The target is bis(5'-nucleosyl)-tetraphosphatase (symmetrical) from Eubacteriales.

Target sequence: MTIDEIKSKLEKTLSKKRFKHSVGVMETAVELALINDVDRDKAAISGLLHDCAREVKGAEAFKACEKYGICIDEISRIQPSLLHGSIGAEIAKEEYGIKDPHILQAIKYHTTGRADMDMLEKIIFIADYIEPGRNFQGVEEARKEAFKNIDRVMLMALDKTISHIIEKKGLIHVDAINARNFILSHAIKCE

Starting nanobody, numbered sequentially: QVQLVESGGALVQPGGSLRLSCAASGFTDDTYLMRWYRQAPGKEREWVAAIMSLTRIITYEDSVKGRFTISRDDARNTVYLQMNSLKPEDTAVYYCAALTGERIGGSGSERSVTHWGQGTQVTVSS

The predicted pose of the binder on its target:
């Protein structure tokens, strides 16, 4: 499917707010890809489809996991909202014909990150965090850093997300911790 | 091919203002990053400000934040740098640069290519 065909189909399945966000993430991802020498079309497709399963919640999330053969870890069983990345990767594959494993991985892990993300995965994670519709305190500094050092922005975003979960006394997915630890241990090497 | 022409450099007193222009042509892609750089005598070229063509996300180097403003006129395909409260340390040749993407072979790989203007001299001196 072309990007325009994907965009047209996605607009019919997402709320207007989610679709606008998905377009903003697509556009941000394309511009981050330019800076980081990543394929433009992969960034566009990954950003556009990253939230394609956002409306799959509760019992529907578990039914989708059964349909697609997705293994549900203990944390995701308790917090099924964490499944929309994995479900989204399968929807992108089955409903949108996406075969590129790098695109599918970027969709899958956009919610939590993971250890040793490739650049496309980092770009989608960060584009979701900084797209022009976002207006949280500190977003302008994140945008500045995103165009200079994407790993620093990854740490900023992971720290903010983990701190927010701790404040709400929620469960932290191990993938987010592994993502953070991997960047910290390798940021010393990349300085 | 991408061409960038800077103008507006001048001699100005401390505390003064200048507006630099960068006229751009030859883009084949809608996605590009426009930047202003500067290079003081005997120093390395340093980044000053940037604007994305698609999202319009704007970034500034800390030393110019609040004093300099980057903007874009789409109809003229021109990027501006409004410089206020100028200081002697702002004395430099100012360069406009455009970062564009280039596909590499059939692999689907991309790389960025930087296009430079010739520069315009800004001198801040009493």
């Amino acid at each position: 499917m072309t990007i325009d065909e994907i965009k047209s189909k996605l607009e019919k399945t997402l709320s207007k707010k989610r679709f606008k966000h998905s377009v903003g993430v697509m556009e941000t991802a394309v511009e981050l890809a330019l800076i980081n020498d990543v394929d433009r079309d992969k960034a566009a497709i990954s950003g556009l489809l990253h939230d394609c399963a956002r409306e799959v919640k509760g019992a529907e999330a578990f039914k989708a996991c059964e349909k697609y053969g997705i293994c549900i870890d203990e944390i995701s069983r308790i917090q099924p909202s964490l499944l929309h990345g994995s479900i989204g990767a399968e929807i992108a594959k089955e409903e949108y014909g996406i075969k590129d494993p790098h695109i599918l991985q970027a969709i899958k892990y956009h919610t939590t990150g993971r250890a040793d993300m490739d650049m496309l995965e980092k770009i989608i994670f960060i584009a979701d965090y900084i797209e022009p519709g976002r207006n949280f305190q500190g977003v302008e500094e994140a945008r500045k850093e995103a165009f200079k050092n994407i790993d620093r922005v990854m740490l900023m975003a992971l720290d903010k997300t983990i701190s927010h979960i701790i404040e709400k006394k929620g469960l932290i997915h191990v993938d987010a911790i592994n993502a953070r630890n991997f960047i910290l241990s390798h940021a010393i090497k990349c300085e | 091919q991408v061409q960038l022409v800077e103008s507006g450099g001048a001699l100005v007193q401390p505390g003064g203002s200048l507006r630099l222009s960068c006229a751009a042509s030859g883009f084949t892609d809608d996605t590009y990053l426009m930047r202003w750089y500067r290079q003081a005598p005997g120093k390395e070229r340093e980044w000053v400000a940037a604007i994305m063509s698609l999202t319009r996300i704007i970034t500034y180097e800390d030393s110019v934040k609040g004093r300099f403003t980057i903007s874009r006129d789409d109809a003229r395909n021109t990027v501006y740098l409004q410089m206020n409260s100028l200081k002697p340390e702002d004395t430099a040749v100012y360069y406009c640069a455009a970062l564009t993407g280039e596909r590499i072979g059939g692999s689907g790989s991309e790389r960025s290519v930087t296009h430079w203007g010739q520069g315009t001299q800004v001198t801040v001196s009493s």

All structures and binding outcomes described here are computed predictions, not measurements.

## Arg103His and Ser112Tyr

The starting nanobody is the first baseline. In its CDR3, Arg103 forms a salt bridge with target Asp41, while Ser112 rests on target Leu34 and hydrogen-bonds to target Asp37. With histidine and tyrosine in their places, the mutant comes out far behind in the prediction. It has no reliable pose, and neither replacement can be singled out.

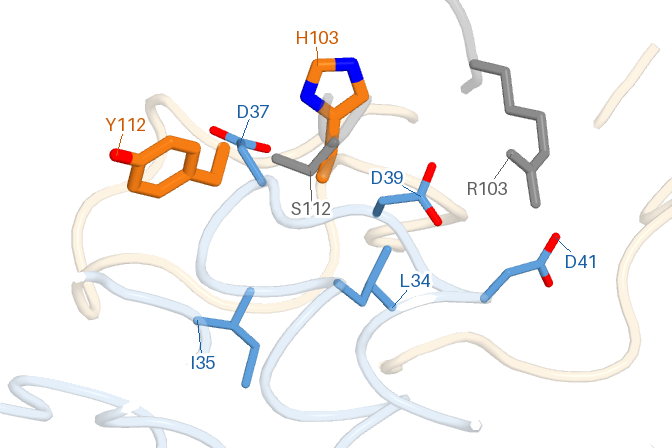
Ser112Tyr and Arg103His laid onto the baseline pose, with old side chains gray, new ones orange, and target residues including Leu34, Asp37 and Asp41 blue. Throughout, dashed lines are the polar contacts of just the one model drawn; the text counts only contacts that most of the models share.

## Met52Lys

Lysine replaces CDR2's Met52, which lies against target Glu31 and Phe147. The prediction puts this mutant far behind. No dependable pose emerges, but a charged tip probably suits the surface of Phe147 poorly.

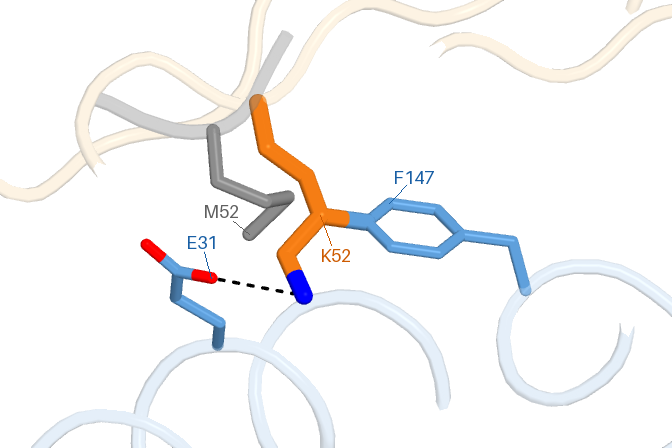
Met52Lys beside target Glu31 and Phe147.

## Leu54Arg

Leu54 in CDR2 touches target Glu27, and its backbone hydrogen-bonds to target Glu31. Arginine here comes out far behind, with no settled placement. Despite the acidic neighbors, the site may need a compact nonpolar side chain.

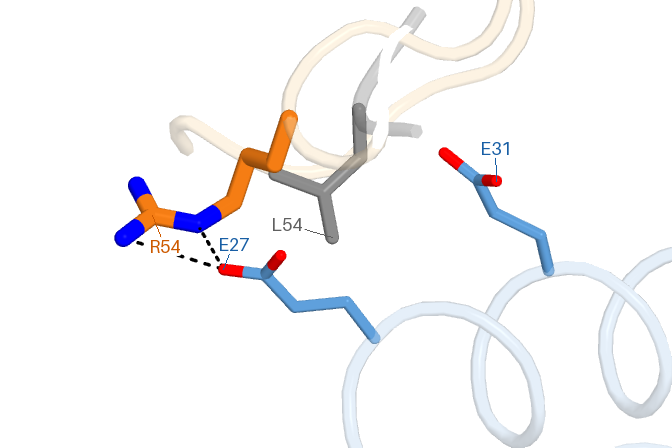
Leu54Arg beside target Glu27 and Glu31.

## Arg111Ser

Arg111 in CDR3 only grazes target Asp37. With serine, the mutant falls far behind in the prediction and cannot be placed reliably. So faint a contact does not explain the loss.

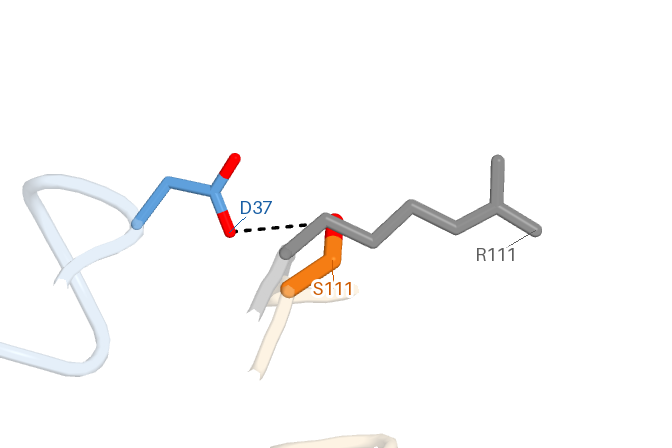
Arg111Ser near target Asp37.

## Leu99Lys and Arg111Thr

Lysine replaces CDR3's Leu99, which covers target Leu34 and Ile35, while threonine replaces the lightly engaged Arg111. The pair comes out behind, without a trustworthy pose. A charge against nonpolar side chains is plausibly costly, though either replacement could be responsible.

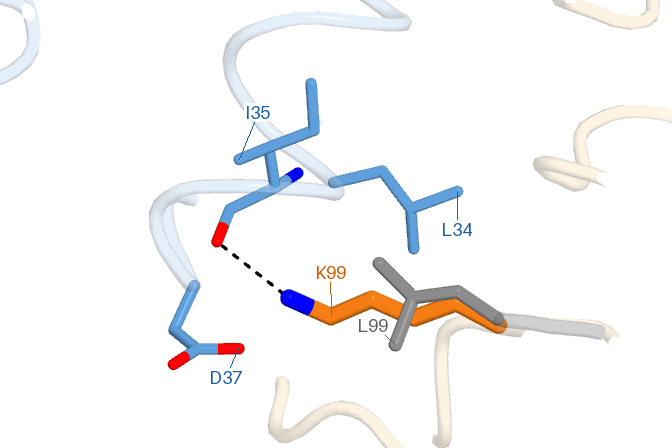
Leu99Lys with target Leu34, Ile35 and Asp37.

## Arg103Tyr and Gly108Gln

In CDR3, tyrosine replaces Arg103, the partner of target Asp41, and glutamine replaces Gly108, which skims target Asp39. This mutant lands far behind in the prediction. Its pose is uncertain; a lost salt bridge or lost glycine flexibility might contribute.

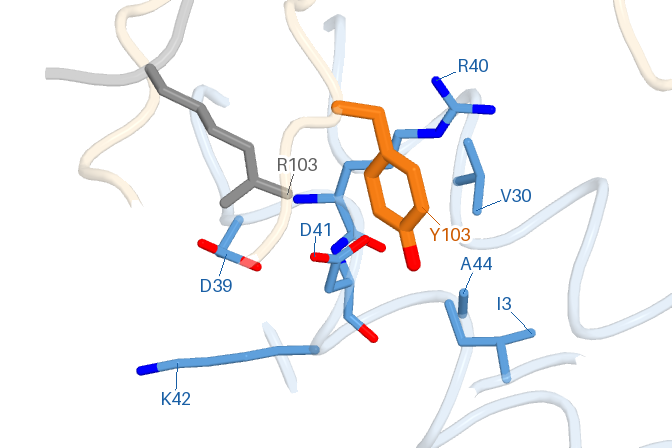
Arg103Tyr laid onto the baseline pose near target Asp39, Arg40 and Asp41.

## Glu110Arg

CDR3's Glu110 leans on target Arg40 and hydrogen-bonds to its backbone, but sits near the negative charge of target Asp39. Arginine comes out ahead in the prediction and enters the baseline. It only brushes target Asp37, Asp39 and Arg40, while binder Asp30 gains a salt bridge to Arg40. Relief of repulsion beside this acidic loop is a likely reason.

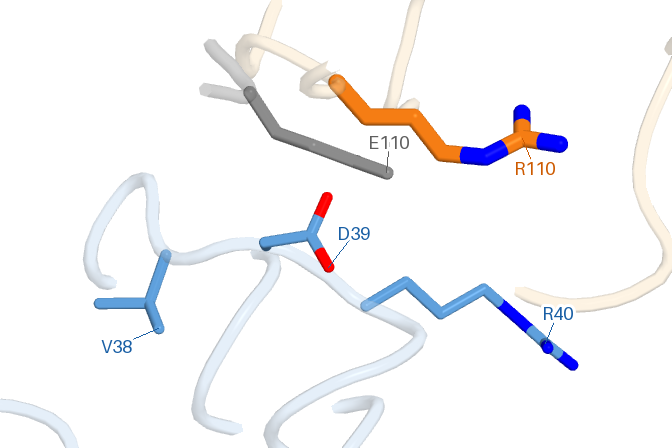
Glu110Arg with target Val38, Asp39 and Arg40.

## Met52Ile

Binder Met52 now contacts target Glu31, Ile35 and Phe147. Isoleucine leaves the mutant far behind the new baseline, with no reliable pose. Since lysine also fares badly, the site probably needs both methionine's nonpolar character and its flexible, unbranched shape.

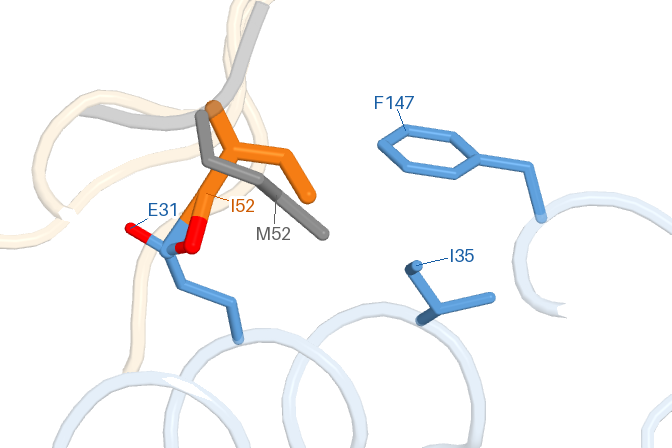
Met52Ile among target Glu31, Ile35 and Phe147.

## Thr31Gly

Thr31 in CDR1 touches target Val30 and Glu31 and hydrogen-bonds to target Arg40. The glycine mutant comes out about level in the prediction and is not kept. Gly31 scarcely reaches the target, but binder Leu54 gains contact with target Val30, which may compensate.

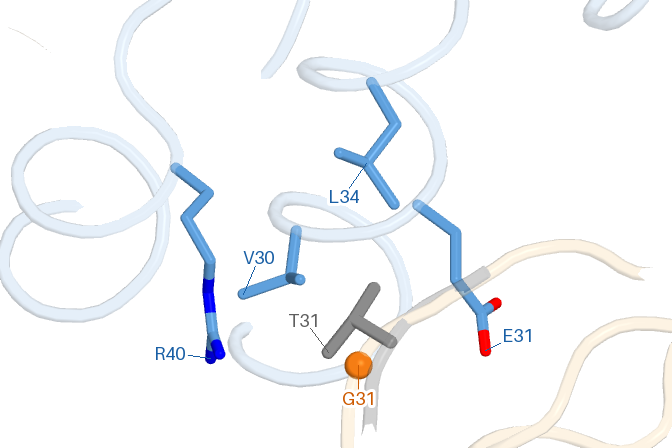
Thr31Gly with target Val30, Glu31, Leu34 and Arg40.

## Arg103Lys and Ser112Asn

Lysine replaces binder Arg103, now without a steady target contact, and asparagine replaces Ser112, which touches and hydrogen-bonds to target Leu34 and Asp37. Together they come out far behind. Lys103 stays unengaged, Asn112 keeps Leu34 but loses Asp37, and binder Asp30 loses its salt bridge. A poor fit at position 112 is plausible, although this mutant does not isolate it.

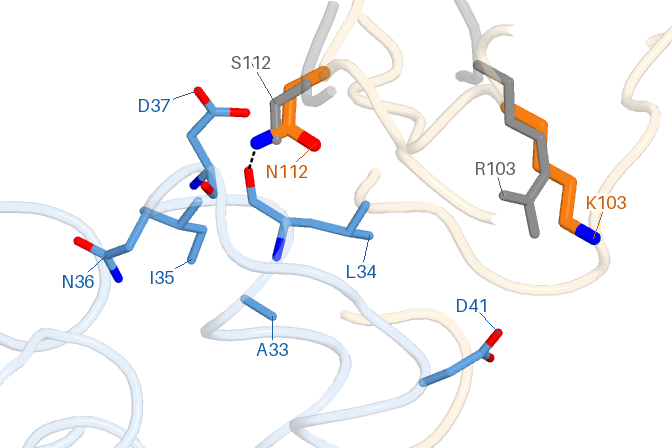
Ser112Asn and Arg103Lys near target Leu34, Asp37 and Asp41.

## Ser112Gly

This replacement removes the binder's serine side chain beside target Leu34 and Asp37. In the prediction, the mutant falls behind. Glycine barely meets either residue and the hydrogen bonds disappear, suggesting that serine offers useful polar contacts as well as small size.

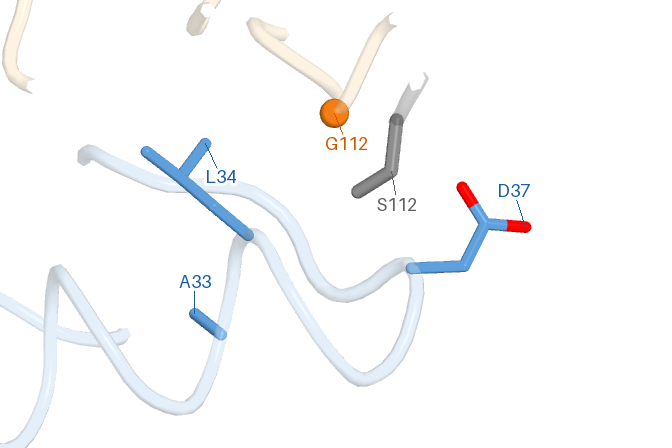
Ser112Gly with target Ala33, Leu34 and Asp37.

## Thr100Tyr

Thr100 in CDR3 makes only glancing contact with target Leu34. Tyrosine comes out ahead in the prediction and is carried forward. Its contact is just as faint, so the contacts leave the gain unexplained.

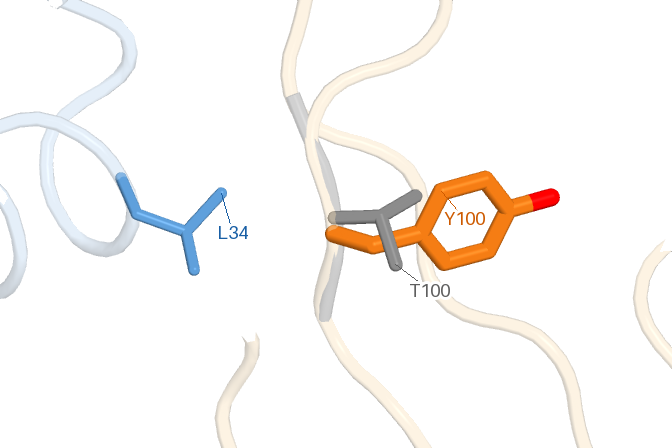
Thr100Tyr near target Leu34.

## Gly101Pro

Next along CDR3, Gly101 also hardly touches target Leu34. The proline mutant comes out ahead and becomes the baseline. Pro101 and binder Thr31 both settle against Leu34, although binder Ser112 loses its packing against target Asp37. Proline probably adds nonpolar surface and may also stiffen the loop.

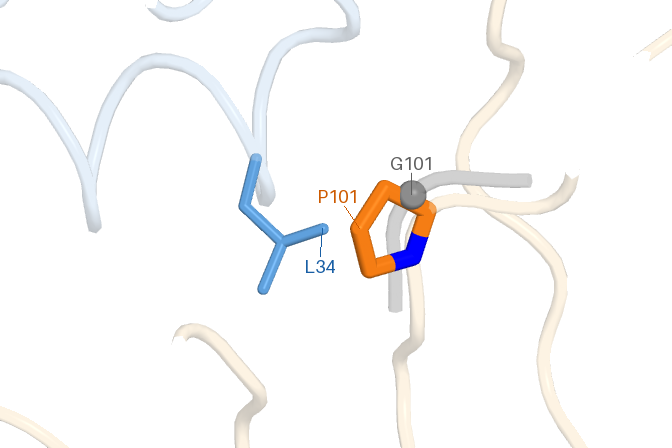
Gly101Pro beside target Leu34.

## Thr31Gly with Tyr100 and Pro101 present

Glycine again replaces binder Thr31, which now contacts target Leu34 as well as Val30, Glu31 and Arg40. This time the prediction places it behind. Gly31 keeps only faint contacts, and although CDR3 gains some, the binder loses packing against target Lys144 and Phe147. Threonine may matter more now that it reaches Leu34: a replacement's cost can depend on its surroundings.

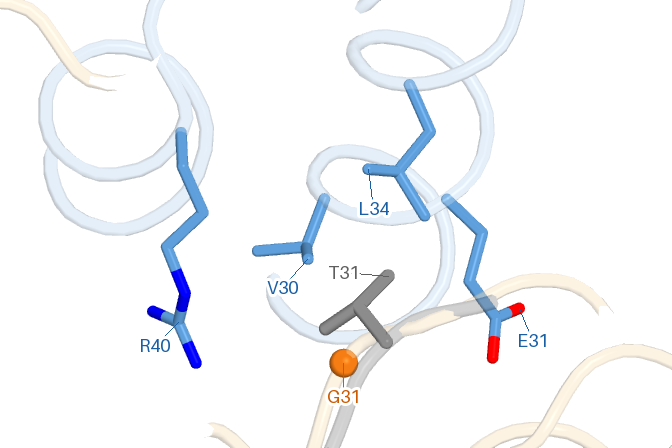
Thr31Gly with target Val30, Glu31, Leu34 and Arg40.

## Leu33Ile and Ile104Pro

Isoleucine replaces CDR1's Leu33, which rests on target Ile35 and Phe147, and proline replaces CDR3's Ile104, which has no steady target contact. The mutant comes out ahead in the prediction, and both replacements are kept. Ile33 covers target Leu34 and Ile35, Pro104 remains unengaged, and the backbone of binder Gly108 gains a hydrogen bond to target Asp39. Better packing, a better loop shape or both could account for the gain.

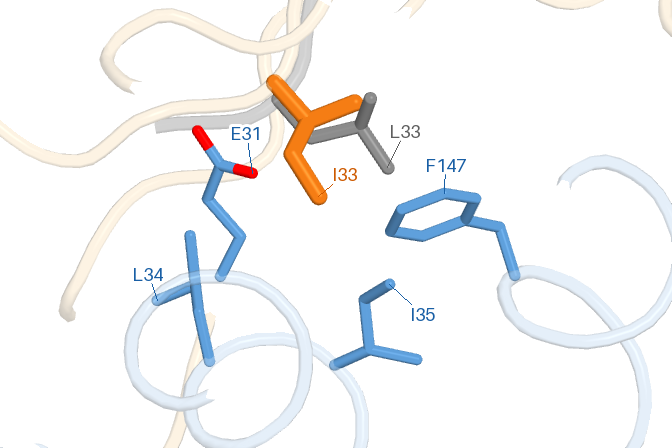
Leu33Ile among target Glu31, Leu34, Ile35 and Phe147.

## Leu99Pro

Binder Leu99 still spans target Leu34 and Ile35. Proline here comes out far behind. It keeps only Leu34, while binder Thr31 loses packing and binder Asp30 loses its salt bridge. The short, rigid ring probably cannot cover the patch as leucine does, and may disturb CDR1.

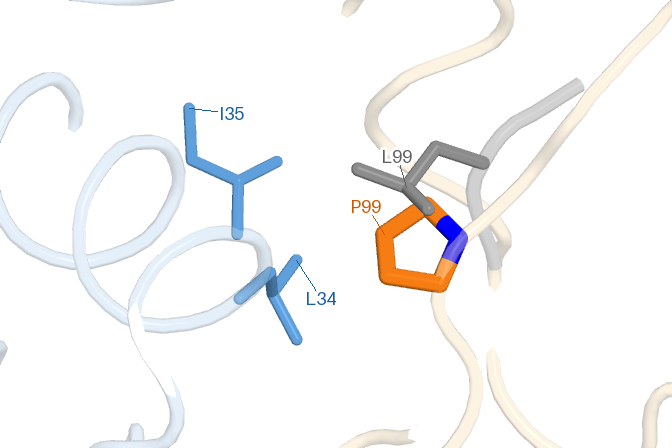
Leu99Pro beside target Leu34 and Ile35.

## Ile33Val and Thr55Leu

Valine shortens binder Ile33 over target Leu34 and Ile35. Leucine replaces CDR2's Thr55, which nestles among target Glu27, Thr28, Glu31 and Pro132, hydrogen-bonding to Glu31 through both backbone and side chain. The prediction leaves this mutant far behind, with no dependable pose. Trading a hydroxyl for bulk is a plausible cause, but valine's share is unknown.

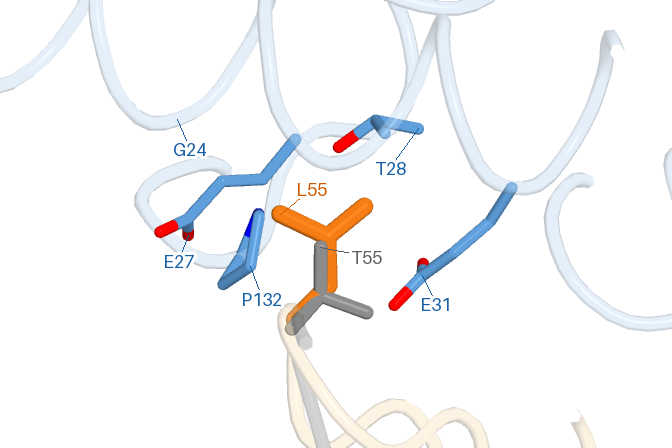
Thr55Leu laid onto the baseline pose near target Glu27, Thr28, Glu31 and Pro132.

## What the predictions favor

The best design carries Leu33Ile, Thr100Tyr, Gly101Pro, Ile104Pro and Glu110Arg. It comes out far ahead of the start in the prediction, with a confidently modelled interface.

Final sequence: QVQLVESGGALVQPGGSLRLSCAASGFTDDTYIMRWYRQAPGKEREWVAAIMSLTRIITYEDSVKGRFTISRDDARNTVYLQMNSLKPEDTAVYYCAALYPERPGGSGSRRSVTHWGQGTQVTVSS

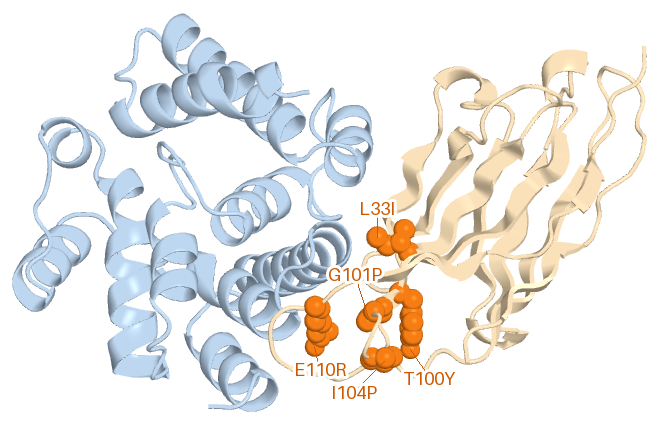
The final complex, with the target pale blue, the binder pale orange and side chains that differ from the start as orange spheres.

The predictions favor nonpolar cover for the target's helical Leu34 and Ile35, supplied by binder Ile33, Leu99 and Pro101, with Thr31 alongside. In CDR2, they favor flexible Met52 against target Phe147, and Leu54 and the small, polar Thr55 around target Glu31. Binder Trp47, Ile57, Thr59 and Asp62 extend the interface around target Arg143 and Lys144, though none is varied here.

Beside the target's acidic Asp37 and Asp39, the preferred binder has a small hydrogen-bonding serine at 112 and arginine at 110 and 111, while its Asp30 pairs with target Arg40. The predictions argue against glutamate at binder position 110, positive charge at 52, 54 and probably 99, a branched side chain at 52, proline at 99, and glycine at 112 or, with Tyr100 and Pro101 present, at 31. Added bulk at 55 or 112 also looks unfavorable, although that evidence comes only from double mutants.